The target is an Imm8 family immunity protein from Gammaproteobacteria.

Target sequence: RYITRKVRLKPEVKSYDCIDYDPIDTYKFDDPDDVDFWINFTIGPVDFDGGDNFQVRVATFSNIGRNESPRHCILIDKFSFSQVISKVSEFLSKCEGRDWEEVSIKLSEFMCWEFQDYKPYREE

Starting nanobody, numbered sequentially along its chain: QVQLQESGGGLVQAGGSLRLSCAASGSIYDDNYMGWYRQAPGKQREFVAISYEPGMYYAGSVKGRFTISRDNAKNTVYLQMNSLEPEDTAVYYCNVQTPSSGYWGQGTQVTVSA

Structure prediction before any mutation:
């Protein structure tokens, strides 16, 4: 283990899926200006197989309620998978690290990490 | 934690103008949405305008009359409200959304008299 190395792990999207709209990348929404749902992204290091699951909420501006303080949410005017992927890629560019634990902690600021050790949040 | 302070509300005659300000303090990610929602008595909160670089987005009812702008050095968003109508009367709430959370101000009252 070489903690003084300057090799940085870069995260990348390995796959994605959405239970509600399958396949999410080509799904034709009847009302793309009124969405509020979750997408799963499998994200792992470049050049390594596999990754962890991270979930992100995608919601249009009208779907944010007064009593909500949503976390891990991408706000969008109209749903576009290409815009969501672009935003996720932007998050990933900020999440390089020395090891996967560091990368995963950074990713967890933007997305809900499947291994995040926390108290349950009552109003997700 | 982010704290929001709205200002600039008040009473104005129809056809008049007001400029709302909202200053955000605390640690925010650079990549954030800043904007305004409003709530009239007995109605649900409705979207007014939001700035998310490079875009500015408006509700149809205010387009052409309201202009949103930001001063990123001050973490401040502004709403210039022109040609005000009595139906614009509401409490206006500042909203800041970051990738990790959303924040709301306490609101500023705007009252437009006929």
């Amino acid at each position: 283990r070489y903690i003084t190395r300057k090799v940085r792990l870069k995260p990348e999207v390995k796959s994605y899926d959405c239970i509600d709209y399958d396949p999410i990348d080509t799904y034709k929404f009847d009302d793309p200006d009124d969405v509020d749902f979750w997408i799963n992204f499998t994200i792992g290091p470049v050049d390594f197989d596999g990754g962890d699951n991270f979930q992100v909420r995608v919601a249009t501006f009208s779907n944010i309620g007064r009593n909500e303080s949503p976390r891990h949410c991408i706000l969008i005017d109209k749903f576009s998978f290409s815009q969501v992927i672009s935003k996720v890629s932007e998050f990933l560019s900020k999440c390089e690290g020395r090891d996967w634990e560091e990368v995963s902690i950074k990713l967890s600021e933007f997305m809900c990490w499947e291994f995040q050790d926390y108290k349950p949040y009552r109003e997700e | 934690q982010v704290q929001l302070q709205e200002s600039g509300g008040g009473l104005v005659q129809a056809g008049g103008s007001l400029r709302l300000s909202c200053a955000a303090s605390g640690s925010i990610y650079d990549d954030n949405y800043m904007g305004w929602y409003r709530q009239a008595p007995g109605k649900q909160r409705e979207f007014v305008a939001i700035s998310y670089e490079p875009g500015m987005y408006y509700a149809g009812s205010v387009k052409g009359r309201f202009t949103i702008s930001r001063d990123n050095a001050k973490n401040t968003v502004y709403l210039q409200m022109n040609s005000l109508e009595p139906e614009d009367t509401a409490v206006y709430y500042c909203n800041v959304q970051t990738p990790s959370s959303g924040y709301w101000g306490q609101g500023t009252q705007v009252t437009v008299s006929a």

All structures and binding effects here are inferred by computation, and none has been measured.

What do the replacements P99L and G102Q do, given that the binder's Pro99 touches target His72 and Phe110, and its Gly102 backbone hydrogen-bonds to target Ser69 and Pro70?

Prediction: The variant underperforms in silico, so the starting design remains the parent sequence. No reliable pose emerges to explain why.

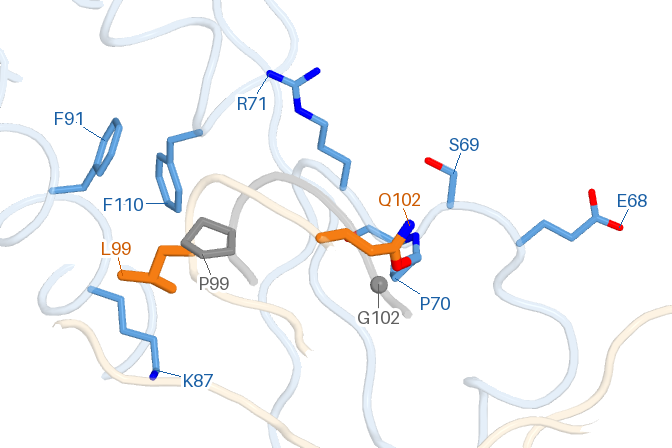
P99L and G102Q near target Pro70 and Phe110, with old side chains gray, new ones orange and target residues blue. Dashes in these pictures mark polar contacts in a single prediction; only those that persist from model to model count as bonds in the text.

What if D31Y removes the binder's salt bridge to target Lys87 and a like charge near target Glu90, while P99V changes the proline against target Phe110?

Prediction: This is a poorer predicted binder and is dropped. Its placement is uncertain, and neither replacement can be singled out.

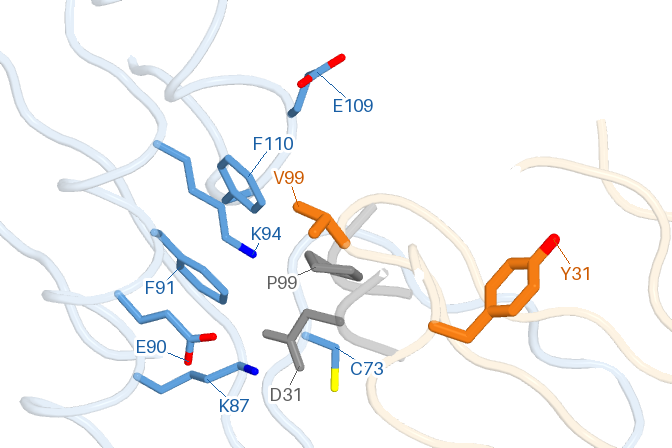
D31Y and P99V, laid onto the parent's pose, near target Lys87, Glu90 and Phe110.

Binder Gln97 lies against target Pro70 and Leu75 and, like binder Gly102, hydrogen-bonds to the Pro70 backbone. How does Q97I fare with G102Q?

Prediction: The modelled interface improves, and this becomes the parent sequence. Ile97 keeps both packing partners, which plausibly suit a nonpolar side chain. Gln102 rests on target Ile64 and Pro70 and hydrogen-bonds to the backbone of Gly65 and Glu68. The pose shifts: binder Arg45 and Trp104 gain hydrogen bonds to the target backbone, while binder Asp31 loses its salt bridge and Pro99 its backbone hydrogen bond.

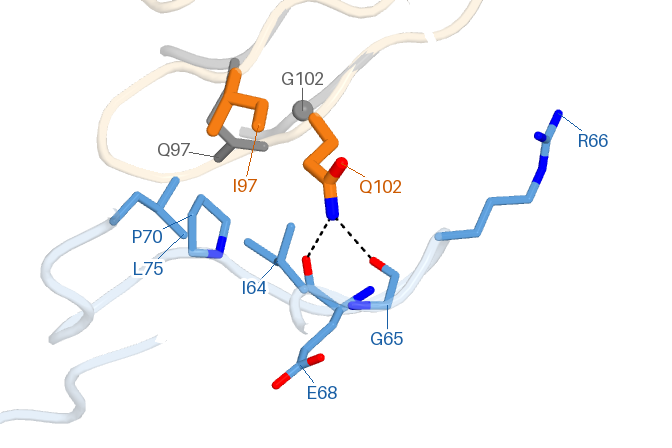
Q97I and G102Q near target Ile64, Pro70 and Leu75, with the old binder laid onto the new pose.

What follows from Y33K and Y57I, when both binder tyrosines touch target Phe61, the first also meeting Leu75 and the second Asp77?

Prediction: The variant is predicted to bind more weakly and is set aside. The contact partners are unchanged, though lysine may suit the nonpolar patch less well than a ring does.

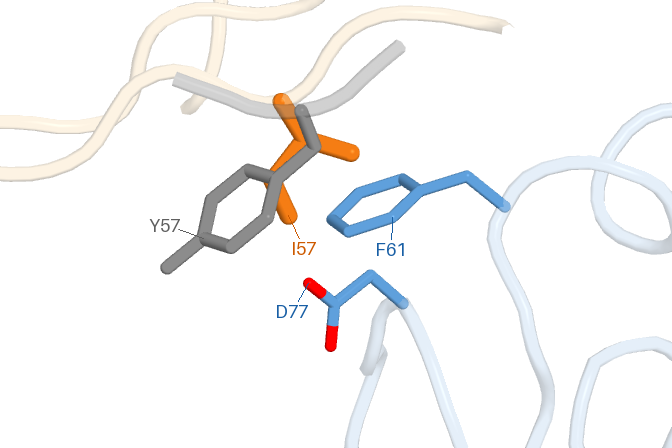
Y57I beside target Phe61 and Asp77.

Binder Ile50 rests on target Phe61, while binder Tyr58 has no lasting contact. Do I50L and Y58F matter?

Prediction: The pair underperforms badly in silico and is discarded. Both replacements are chemically mild, and there is no dependable pose to explain the loss.

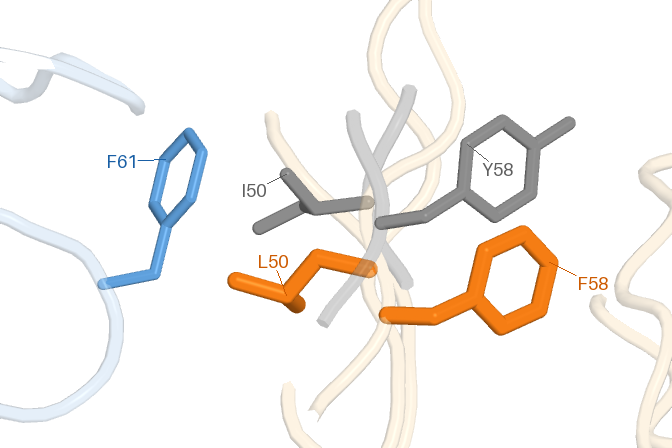
I50L and Y58F with target Phe61.

How about Y33D, at the ring against target Phe61 and Leu75, with P99N, at a proline now only grazing target Pro70 and Arg71?

Prediction: This is a far poorer predicted binder, and the parent sequence stays. The pose is unresolved, but burying a carboxylate against nonpolar residues could be costly.

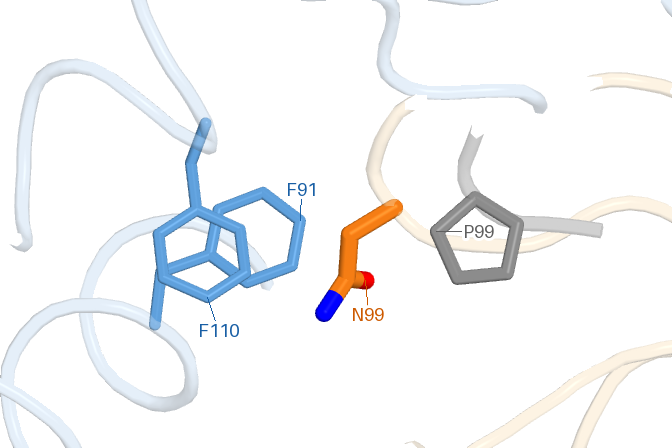
P99N near target Phe91 and Phe110.

Binder Ser100 skims target Ser69, Pro70 and Arg71, and binder Ser101 skims that same proline. What do S100F and S101E bring?

Prediction: The variant outperforms the parent sequence in silico and takes its place. Phe100 lies against target Arg71, possibly benefiting from the attraction between an aromatic ring and a cation. Glu101 still only brushes target Pro70, and binder Arg45 no longer holds its charge close to target Arg66.

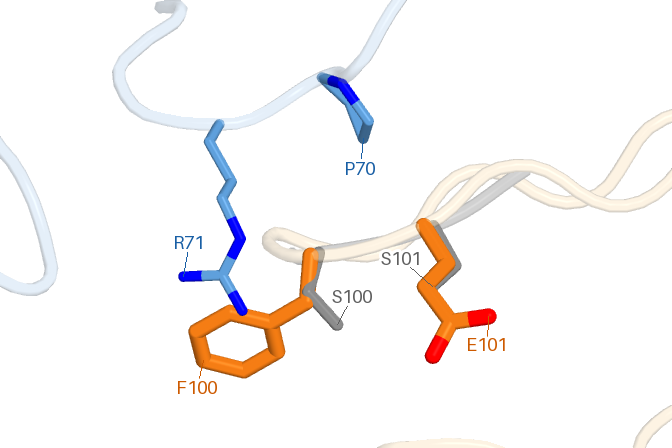
S100F and S101E beside target Pro70 and Arg71.

What happens when Y57D replaces the tyrosine on target Phe61 and Asp77, and F100W enlarges the ring on target Arg71?

Prediction: The modelled interface deteriorates sharply, so neither is kept. Trp100 retains its partner and adds a hydrogen bond to the backbone of target Glu109. Asp57, however, puts a negative charge beside target Asp77, and repulsion is a likely cause.

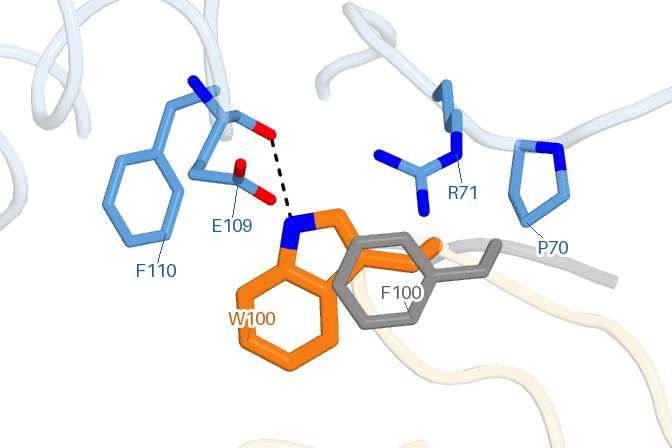
F100W with target Arg71 and Glu109.

Binder Tyr57 contacts target Phe61 and Asp77, and its neighbour Tyr58 just reaches that aspartate. What is the effect of Y57I with Y58S?

Prediction: Predicted binding is about the same, and the parent sequence stands. Neither new residue holds a steady contact, while binder Phe100 gains one with target Glu109. The two rings appear dispensable in this setting.

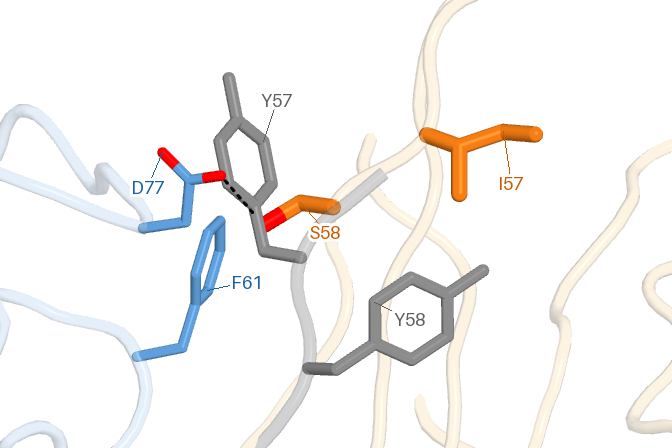
Y57I and Y58S near target Phe61 and Asp77, with the old binder laid onto the new pose.

Binder Tyr52 now has no stable partner, and binder Pro99 only grazes target Pro70 and Arg71. Where do Y52N and P99L lead?

Prediction: The design is predicted to bind more tightly, and both replacements carry forward. Asn52 makes no lasting contact, whereas Leu99 settles against target Phe110, a hydrophobic pairing that may explain the gain. P99L is also in the first round's losing pair, so its context seems to matter.

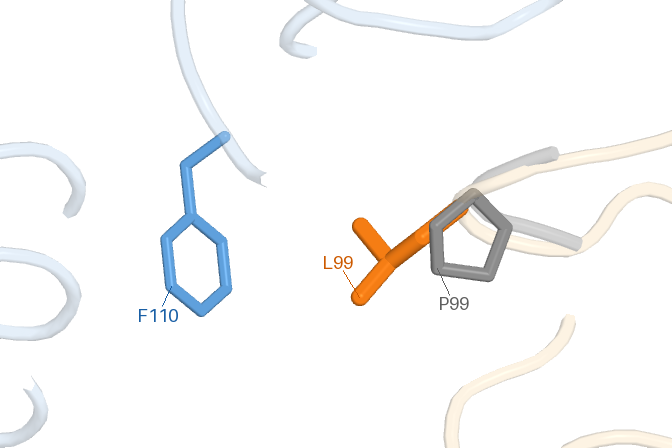
P99L beside target Phe110.

What of T98F and Q102K, where binder Thr98 brushes target Pro70, and binder Gln102 touches target Ile64 and Pro70 while bonding to the nearby backbone?

Prediction: The variant is predicted to bind much worse and is dropped. It cannot be placed with confidence, so lost glutamine hydrogen bonds and added bulk are only possible causes.

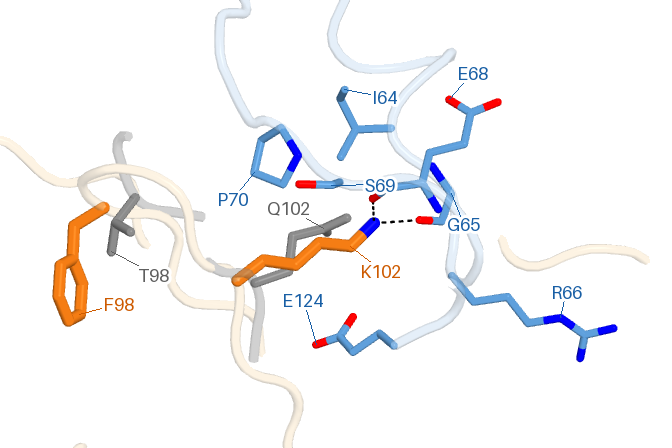
T98F and Q102K near target Gly65, Glu68 and Pro70.

With binder Leu99 on target Phe110 and binder Phe100 on target Arg71, how do L99E and F100W compare?

Prediction: The modelled interface deteriorates, leaving the parent sequence in place. Trp100 stays on target Arg71, but Glu99 only skims target Pro70 and Arg71. Losing the contact with target Phe110 may contribute, as may binder Phe47 parting from target Ser62.

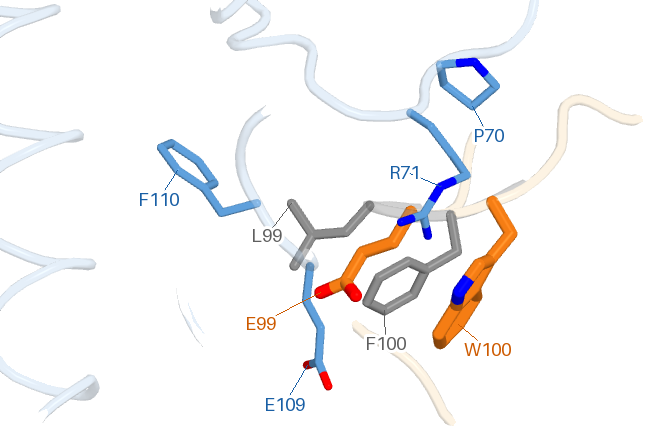
L99E and F100W with target Arg71 and Phe110.

Binder Ile50 and Tyr57 share target Phe61, and the tyrosine also meets target Asp77. What comes of I50L with Y57F?

Prediction: The variant performs about equally in silico and is not adopted. Both residues keep their partners, suggesting that the tyrosine hydroxyl adds little. I50L is tolerated here, unlike in its earlier pairing.

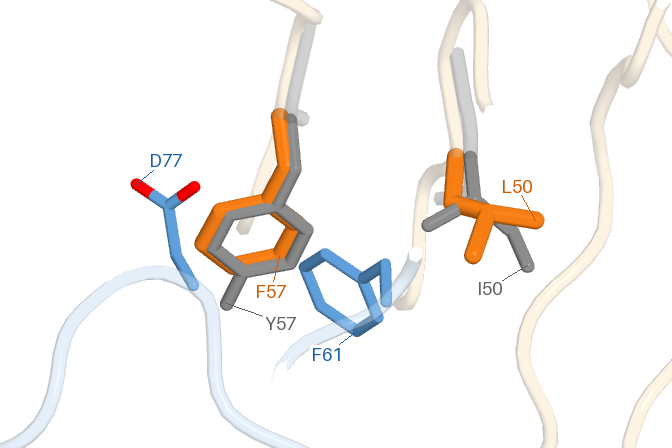
I50L and Y57F beside target Phe61 and Asp77.

What if D31A trims an aspartate that scarcely reaches target Lys87, while Y57L replaces the ring on target Phe61 and Asp77?

Prediction: A much poorer predicted binder results, and it is discarded. No trustworthy pose is found, and the parent's contacts do not explain so large a loss.

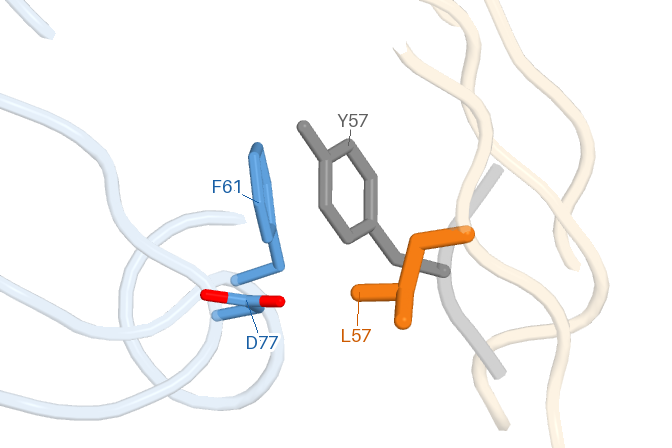
Y57L near target Phe61 and Asp77.

L99F enlarges the side chain on target Phe110, and Q102N shortens the one touching target Ile64, Gly65, Glu68 and Pro70. How does the pair fare?

Prediction: It is predicted to bind far more weakly and is not kept. Phe99 reaches target His72 and Phe91 as well as Phe110, while Asn102 keeps the hydrogen bonds but loses target Ile64. Glutamine's reach may matter, or the larger ring may fit poorly despite its added contacts.

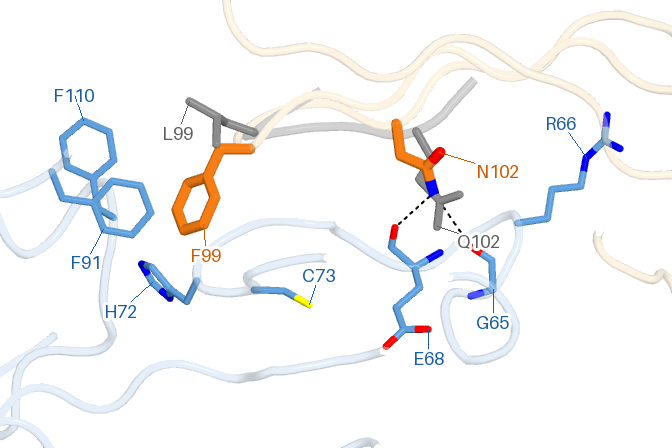
L99F and Q102N with target Gly65, Glu68, Phe91 and Phe110.

What do L99R and F100R do to the binder's hydrophobic leucine on target Phe110 and its ring on target Arg71?

Prediction: Predicted binding is essentially unchanged, and the parent sequence is retained. Arg99 still lies on target Phe110 and forms a backbone hydrogen bond with target Arg71. Arg100 gains a salt bridge to target Glu109, perhaps offset by repulsion from target Arg71.

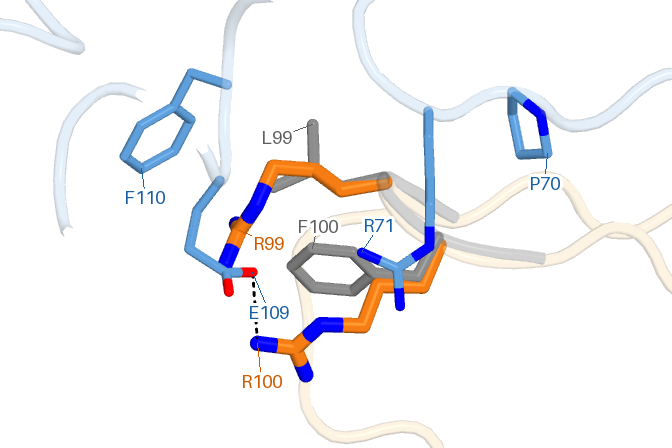
L99R and F100R near target Arg71, Glu109 and Phe110.

What happens if T98S alters a light touch on target Pro70, and Q102G removes the side chain that meets the target loop from Ile64 to Pro70?

Prediction: The modelled interface deteriorates greatly, and the pair is rejected. Both new residues merely graze target Pro70. Binder Leu99 gains neighbours, but binder Phe100 leaves target Arg71. Loss of the glutamine's hold on the loop is a likely reason.

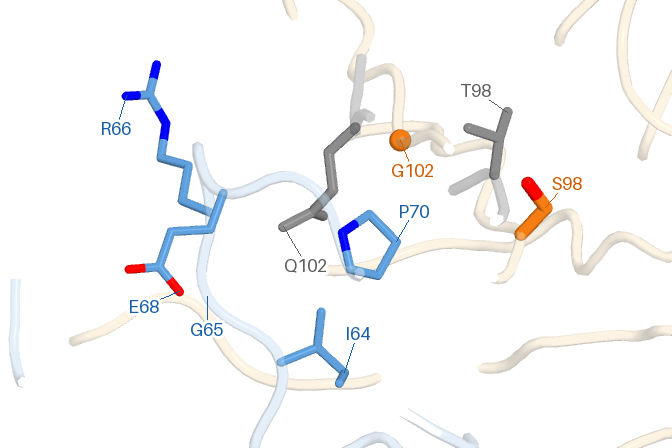
T98S and Q102G near target Ile64, Gly65, Glu68 and Pro70.

The best design overall carries Y52N, Q97I, P99L, S100F, S101E and G102Q. It is a far better predicted binder than the start, with moderate confidence in its modelled interface.

Final sequence: QVQLQESGGGLVQAGGSLRLSCAASGSIYDDNYMGWYRQAPGKQREFVAISNEPGMYYAGSVKGRFTISRDNAKNTVYLQMNSLEPEDTAVYYCNVITLFEQYWGQGTQVTVSA

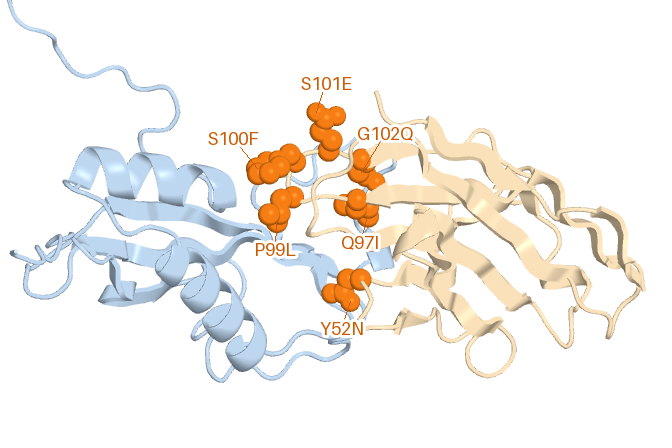
The final complex, with the target pale blue, the binder pale orange and side chains that differ from the start as orange spheres.

The predictions favor a binder that covers the target's nonpolar patch and holds the adjoining loop. Binder Tyr33, Phe47, Ile50 and Tyr57 surround target Phe61, and the binder's aliphatic Ile97 covers target Pro70 and Leu75. Binder Tyr37, Arg45, Gln102 and Trp104 supply hydrogen bonds to the target backbone. At binder position 99, leucine against target Phe110 is favored, and at 100, phenylalanine against target Arg71, although a pair of arginines does about as well.

The predictions disfavor variants with a charge at binder position 33, an acid at 57 or 99, or tryptophan at 100, and those that trade Gln102 for lysine, asparagine or glycine. Because every round changes two residues, each of these single-position preferences remains an inference.